# A nanobody against an EthD domain-containing protein

Our target is an EthD domain-containing protein from Hyphomicrobiales: MSTKLVVMYPKPADPAQFDSYFRGTHAPLVAKMPGLRSSSFGPVSGPDGGEGPYFWIFVGTWDSKDALGAALSSPEGQTAVADIPNYSPDAPTIAVIDSTDV

Our starting nanobody, numbered sequentially: EVQLLESGGGEVQPGGSLRLSCAASGFTISTDMMSWYRQAPGKQREWVSTIFWNGTTIYAESVKGRFTISRDNAKNTLYLQMSSLRAEDTAVYYCAKIVPIRRGGRYTGDQYWGQGTLVTVKP

Folding the sequences together gives this model.
């Protein structure tokens, strides 16, 4: 069982700039967060390949909500969260999943 | 200038309730991530709860089901409603935020803390 932080971004004014900044600057900051087991991210489309409900999704995995809370409280986590407005001035939607493996 | 002022601490019996407040000035809490932390005597500061800008909340396992984080955007105030209090909840409680600072066309993060409010749960 694990905890996932899901960050869902609206379409930005400049999608290419978002993509480049996220991959080049933001993701390295996220990678420093303590206890991060794995992450994935990328652009989003609908099931038919058309426009999806969000532009981009990040998913990070921690062992527990306590581990996630500790990571968000760390200097690394605070730096990563504070970086978000640098590439997404419209605030993303946040969800937290209590993950069950099947 | 960012300022955070905690209040509402005090002495309470086990099983009791308290509501902590964190009055914020110099920024708007509704557009930021706000957290509560606590520090027991002789211990490291530990995370208690976070509320995100979209209203999503997360809690440390030790307080889940007993504590509720919330905010009042009109009063620019963060709250922690504590119930079913236990001796191990005795600590100084702090609220905190990251303040985006724009430098050279980008934001950087600083963390701001209040002075804390003491909660004592009598044995």
């Amino acid at each position: 069982m694990s905890t996932k932080l899901v960050v869902m971004y609206p379409k930005p004014a400049d999608p290419a700039q978002f993509d480049s900044y996220f991959r080049g600057t933001h993701a390295p900051l996220v990678a420093k967060m303590p206890g991060l087991r794995s992450s994935s991210f990328g652009p989003v489309s609908g099931p038919d390949g058309g426009e999806g409900p969000y532009f981009w999704i990040f998913v990070g995995t921690w062992d527990s909500k306590d581990a996630l809370g500790a990571a968000l409280s760390s200097p690394e986590g605070q730096t990563a969260v504070a970086d978000i407005p640098n590439y997404s001035p419209d605030a993303p939607t946040i969800a937290v999943i209590d993950s069950t493996d099947v | 200038e960012v300022q955070l002022l905690e209040s509402g601490g005090g002495e309470v019996q086990p099983g009791g309730s308290l509501r902590l407040s964190c009055a914020a000035s110099g920024f708007t809490i509704s557009t930021d991530m706000m957290s509560w932390y606590r520090q027991a005597p002789g211990k490291q500061r530990e995370w208690v709860s976070t509320i995100f800008w979209n209203g999503t909340t997360i809690y440390a396992e030790s307080v889940k089901g007993r504590f509720t984080i919330s905010r009042d955007n009109a009063k620019n105030t963060l709250y922690l409603q504590m119930s079913s209090l236990r001796a191990e909840d005795t600590a100084v409680y702090y609220c905190a935020k990251i303040v985006p600072i724009r430098r050279g066309g980008r934001y950087t993060g600083d963390q701001y803390w209040g002075q804390g409010t003491l909660v004592t749960v009598k044995p």

Every structure and outcome here is computed, and none has been measured in an experiment.

## The CDR3 loop

We begin with Arg106→Gly in the binder, a change predicted to decrease its affinity for the target. Glycine removes a positive charge and loosens the backbone, but neither design can be placed reliably on the target, so contacts offer no explanation. The starting design remains our reference, meaning the best so far, on which each step builds.

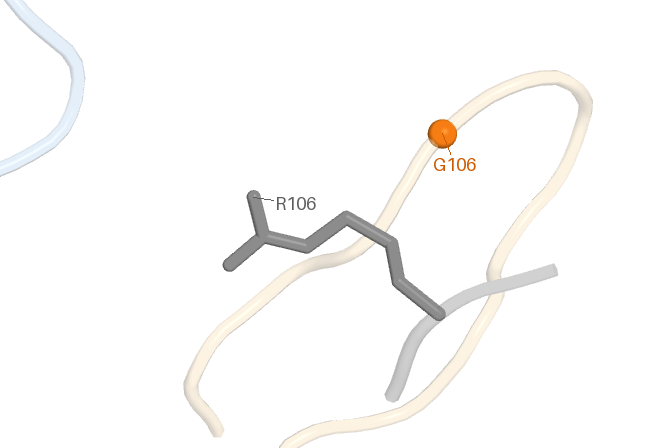
Arg106→Gly, with the old binder laid onto the new pose, the old side chain gray and the new residue orange; target residues, otherwise blue, are too distant to be drawn. The close-ups each come from a single predicted structure, whose polar contacts are dashed; a bond that most other predictions lack is treated as absent in the text.

Next come Arg106→Leu and Gly109→Leu, and their predicted effect is unfavorable for binding. The loop becomes greasier and still finds no convincing position, leaving the cause open. We keep the reference.

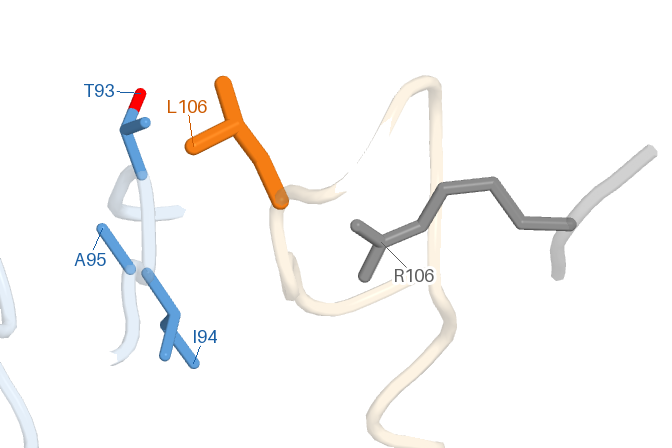
Arg106→Leu near target Thr93, Ile94 and Ala95, with the old binder laid onto the new pose.

Computationally, the binder carrying Pro100→Ala and Asp110→Thr binds favorably compared with the reference. Now we have a credible complex, where Ala100 grazes target Ala82 and Thr110 grazes target Gln78. Freeing the backbone from proline or removing a negative charge may help the loop settle, but we cannot separate the two. Both mutations go forward.

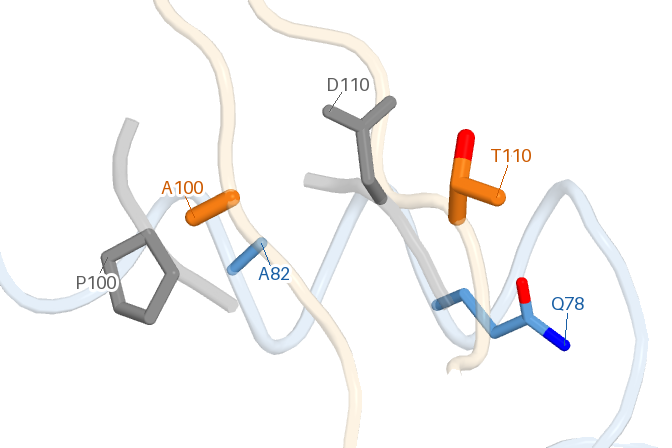
Pro100→Ala and Asp110→Thr beside target Gln78 and Ala82.

Within the binder, Arg102→Lys is predicted to increase affinity greatly. Neither side chain holds a lasting contact with the target. Elsewhere, binder Asn54 and Thr56 gain packing against target Thr93 and Ile94 respectively, while binder Gln111 loses a hydrogen bond to target Gln78. The benefit seems indirect, perhaps a change in how the nanobody sits. Lys102 joins the reference.

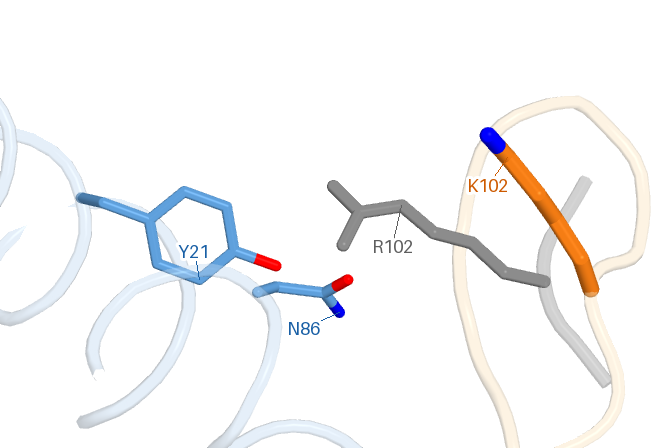
Arg102→Lys with target Tyr21 and Asn86.

For Gln111→Ser, the predicted effect is strongly unfavorable. Glutamine lies against target Gln78 and hydrogen-bonds to it through the binder's backbone. Serine makes a hydrogen bond but loses the packing, probably because it is too short. Binder Asn54 also leaves target Thr93, although binder Trp53 gains a hydrogen bond to the backbone of target Pro92. We discard the mutation.

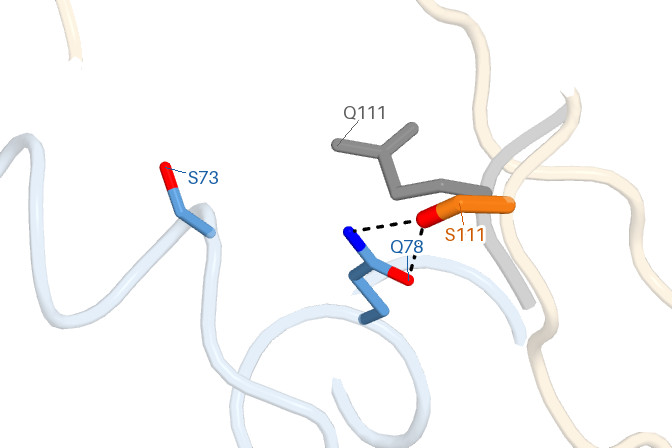
Gln111→Ser beside target Ser73 and Gln78.

With Arg106→Thr and Tyr107→Asp, the modelled binder fares far worse than the reference. Arg106 only skims target Tyr21 and Thr25, while Tyr107 rests on target Asn86; once both are replaced, no reliable pose remains. Losing the ring or making the loop more negative could be responsible. Neither mutation stays.

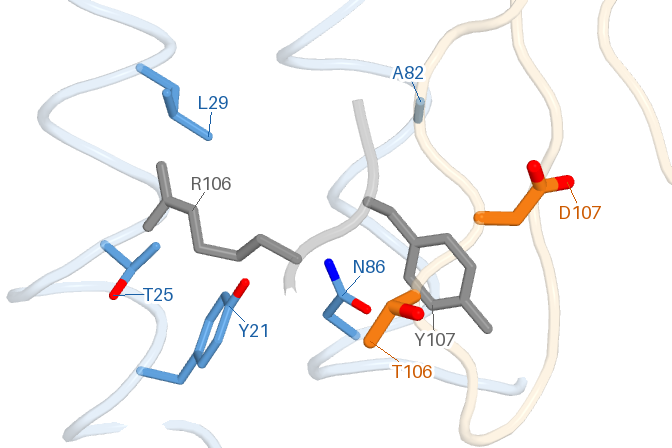
Arg106→Thr and Tyr107→Asp laid onto the earlier pose, near target Tyr21, Thr25 and Asn86.

## CDR2 and CDR3 along the target's strand and helix

Together, Asn54→Asp and Ala100→Leu are expected to decrease affinity sharply. In the reference, Asn54 packs against target Thr93 and Ile94 and hydrogen-bonds to the latter's backbone, while Ala100 sits against target Ala82. The variant cannot be placed with confidence. A charge beside the strand or extra bulk against the helix might explain that, and we drop both.

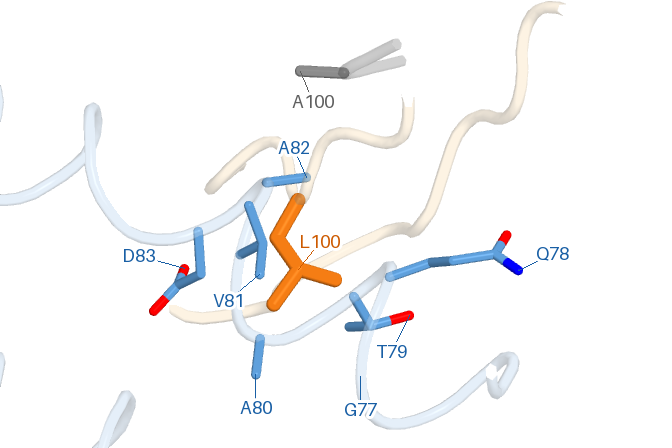
Ala100→Leu laid onto the earlier pose, beside target residues Gly77 through Asp83.

Now take Thr108→Val, whose computed effect on binding is very unfavorable. Threonine lightly touches target Thr79 and Ala82, and valine brushes only Ala82. Swapping a hydroxyl for a methyl seems to shift the wider interface: binder Phe52, Asn54 and Thr56 lose their packing on target Leu5, Thr93 and Ile94. New hydrogen bonds from binder Trp53 and Gln111 apparently fail to compensate, so threonine stays.

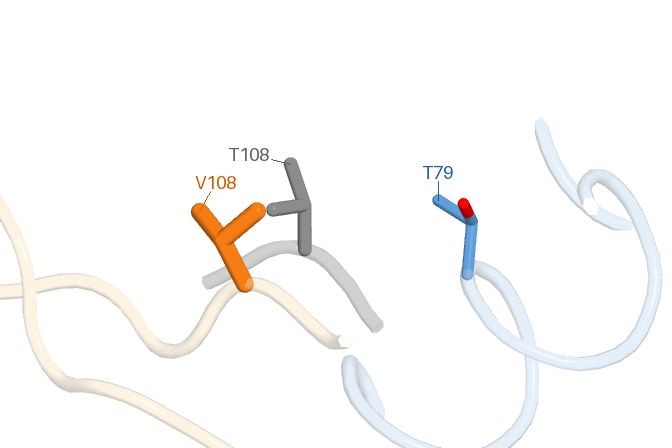
Thr108→Val beside target Thr79.

Computationally, the binder carrying Gln111→Leu binds far more favorably than the reference. Both residues pack against target Gln78 and make the same backbone hydrogen bond, so the contacts alone do not explain the gain. Leucine may cover the methylene groups of Gln78 without the cost of stripping water from an amide. We carry Leu111 forward.

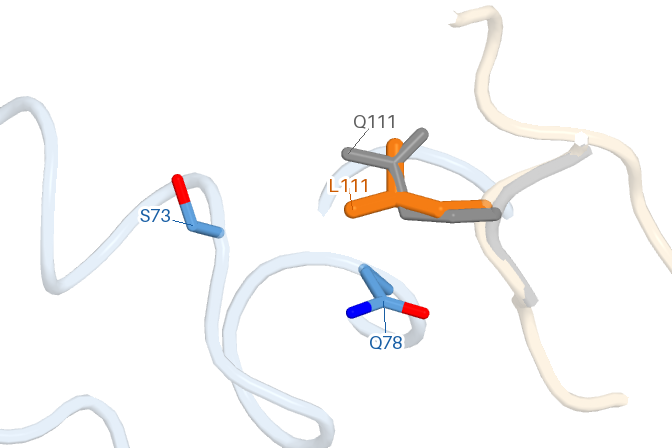
Gln111→Leu beside target Ser73 and Gln78.

In CDR2, Thr56→His is predicted to lower affinity substantially. Threonine packs against target Ile94 and hydrogen-bonds to its backbone; histidine trades both for contact with target Val96. Binder Trp47 gains contact with target Asp66, but binder Asn54 loses target Thr93. The strand seems better served by a small hydroxyl-bearing side chain, and we retain Thr56.

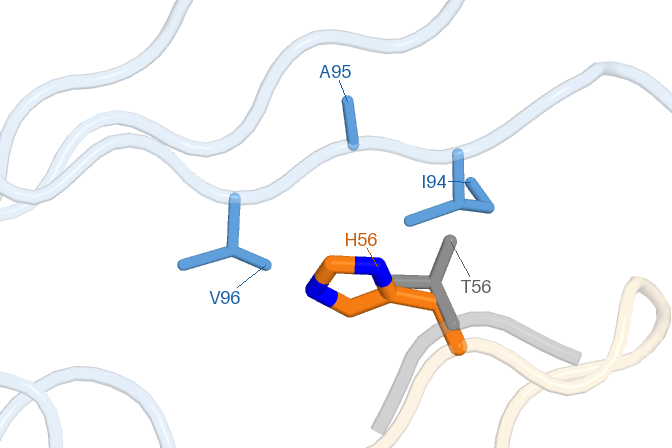
Thr56→His beside target Ile94, Ala95 and Val96.

For Gly109→Arg with Thr110→Ser, the predicted effect is strongly unfavorable. Gly109 makes a backbone hydrogen bond to target Thr79, and Thr110 just reaches target Gln78. The variant has no dependable pose. Arginine may crowd the helix, though the serine could contribute too. The reference stands.

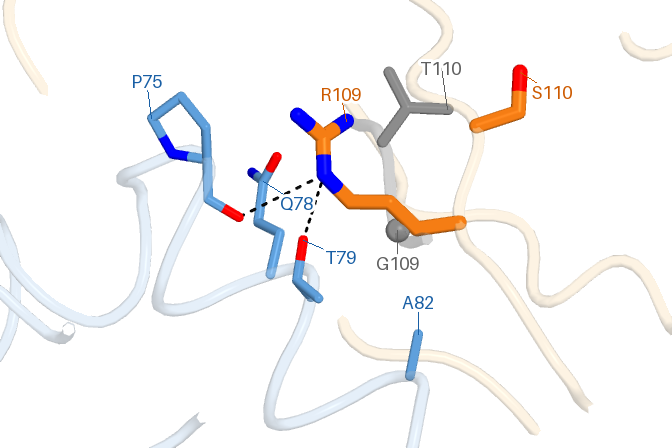
Gly109→Arg and Thr110→Ser with target Pro75, Gln78, Thr79 and Ala82.

## The three loops around the target's Val81

The binder carrying Met33→Leu and Leu111→Gln is modelled to bind far less well than the reference. Met33 lies against target Leu72 and Val81, whereas leucine scarcely reaches Val81. Gln111 keeps the contacts with target Gln78, but it undoes an earlier large gain, so we cannot assign the loss to position 33. We take neither mutation.

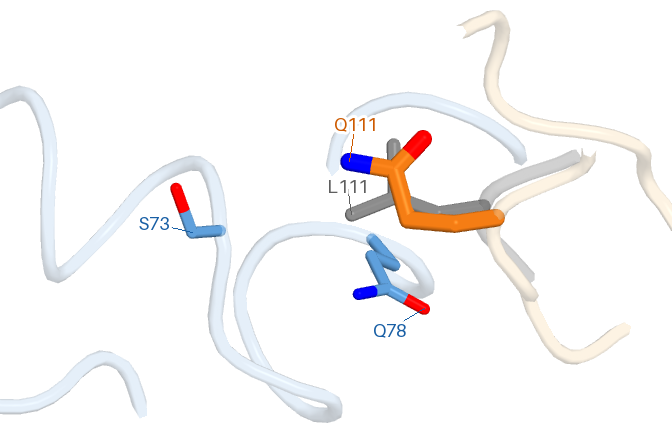
Leu111→Gln beside target Ser73 and Gln78.

Combining Trp53→Val and Gly109→Tyr greatly decreases predicted affinity. Tryptophan spans target Val81, Ala91, Pro92 and Ile94, a nonpolar patch that valine is probably too small to cover. Tyrosine adds bulk where glycine bonds to target Thr79. Either could explain why no trustworthy pose emerges, and both are set aside.

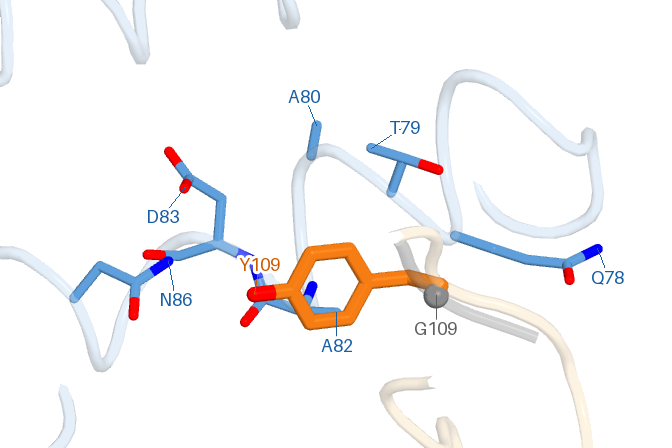
Gly109→Tyr laid onto the earlier pose, near target Gln78, Thr79, Ala82 and Asp83.

Next we pair Asn54→Asp with Leu111→Gln, and the computed effect is very unfavorable. Asp54 keeps the bond and packing with target Ile94 but loses Thr93, while Gln111 still contacts target Gln78. Binder Phe52, Ile58 and Gly109 lose their contacts with target Leu5, Lys65 and Thr79, as binder Tyr107 gains ones with target Pro85 and Asn86. The reversal at 111 again obscures aspartate's own effect. The reference is unchanged.

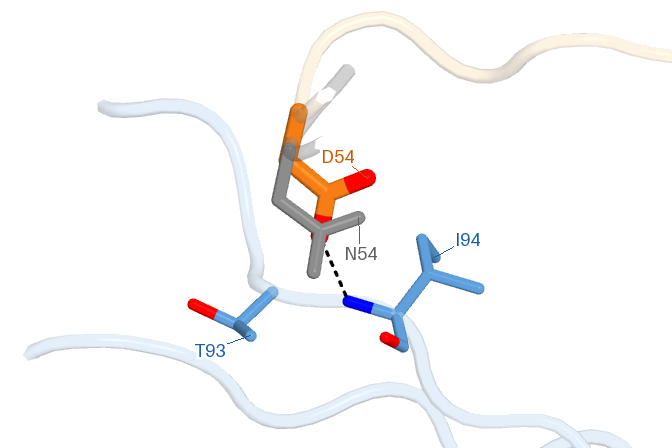
Asn54→Asp beside target Thr93 and Ile94.

Computationally, the binder carrying Met34→Asp and Ile98→Ser binds comparably to the reference. Position 34 has no persistent target contact either way. Ile98 packs against target Gln78 and Val81, while serine hydrogen-bonds to Gln78 instead. Gains elsewhere, including binder Ala100 on target Ala82, may offset losses such as binder Phe52 on target Leu5. Without a clear advantage, the pair is left behind.

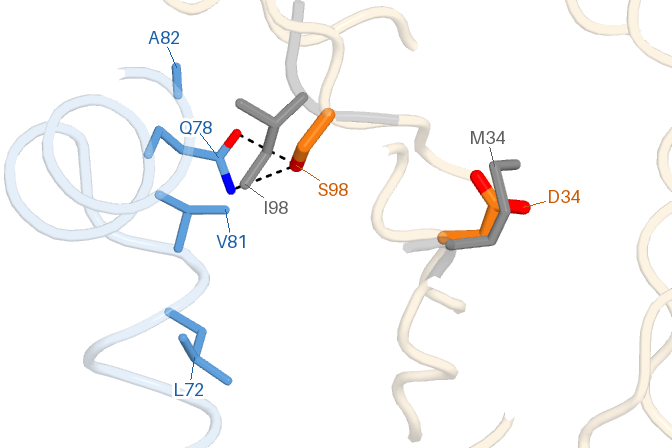
Met34→Asp and Ile98→Ser with target Leu72, Gln78, Val81 and Ala82.

Within the binder, Met33→Leu with Tyr107→Asn is predicted to decrease affinity markedly. Leu33 holds target Val81 but loses Leu72. Tyr107 only brushes target Thr79 and Asn86, as does asparagine, which also grazes Ala82. Methionine's longer reach may matter, though Met33→Leu is never tested alone. We adopt neither mutation.

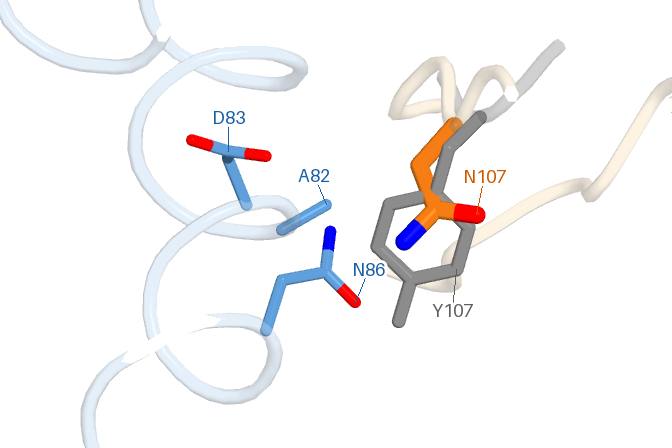
Tyr107→Asn near target Ala82, Asp83 and Asn86.

## The whole interface

Our best design carries Pro100→Ala, Arg102→Lys, Asp110→Thr and Gln111→Leu. It has a confidently modelled interface and is predicted to bind far better than the start.

Its sequence is: EVQLLESGGGEVQPGGSLRLSCAASGFTISTDMMSWYRQAPGKQREWVSTIFWNGTTIYAESVKGRFTISRDNAKNTLYLQMSSLRAEDTAVYYCAKIVAIKRGGRYTGTLYWGQGTLVTVKP

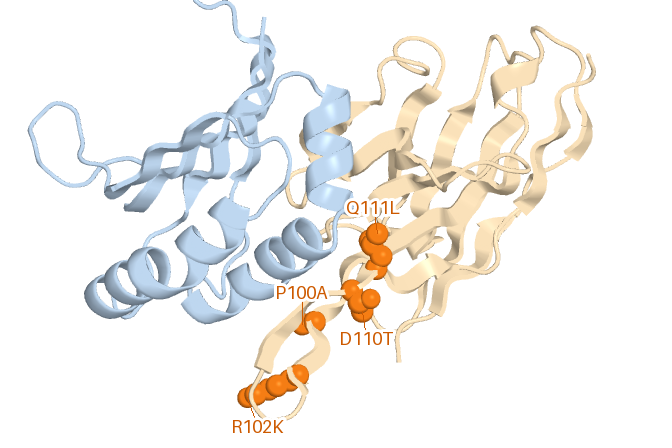
The final complex, with the target pale blue, the binder pale orange and the side chains that differ from the start as orange spheres.

So what does this target want? The predictions favor broad nonpolar cover: binder Met33 on target Leu72 and Val81, aromatic Phe52 on target Leu5, Leu72 and Ile94, and Trp53 across the patch around target Pro92. Beside these, they favor small polar side chains, binder Asn54 and Thr56, that hydrogen-bond to the backbone of target Ile94. Binder Tyr37, Trp47 and Ile58 extend the interface along the target helix from Lys65 to Ser73, though no step tests them.

In CDR3, the predictions favor leucine at 111 against target Gln78 and glycine at 109 beside target Thr79. They also prefer binder Lys102 and Thr108 despite little direct contact, and Ala100 and Thr110 as a pair.

They argue against serine or glutamine at binder position 111, histidine at 56 and valine at 108. More tentatively, since these mutations come only in pairs, they discourage bulk at 100 or 109, shorter side chains at 33 or 53, and negative charge at 54 or 107.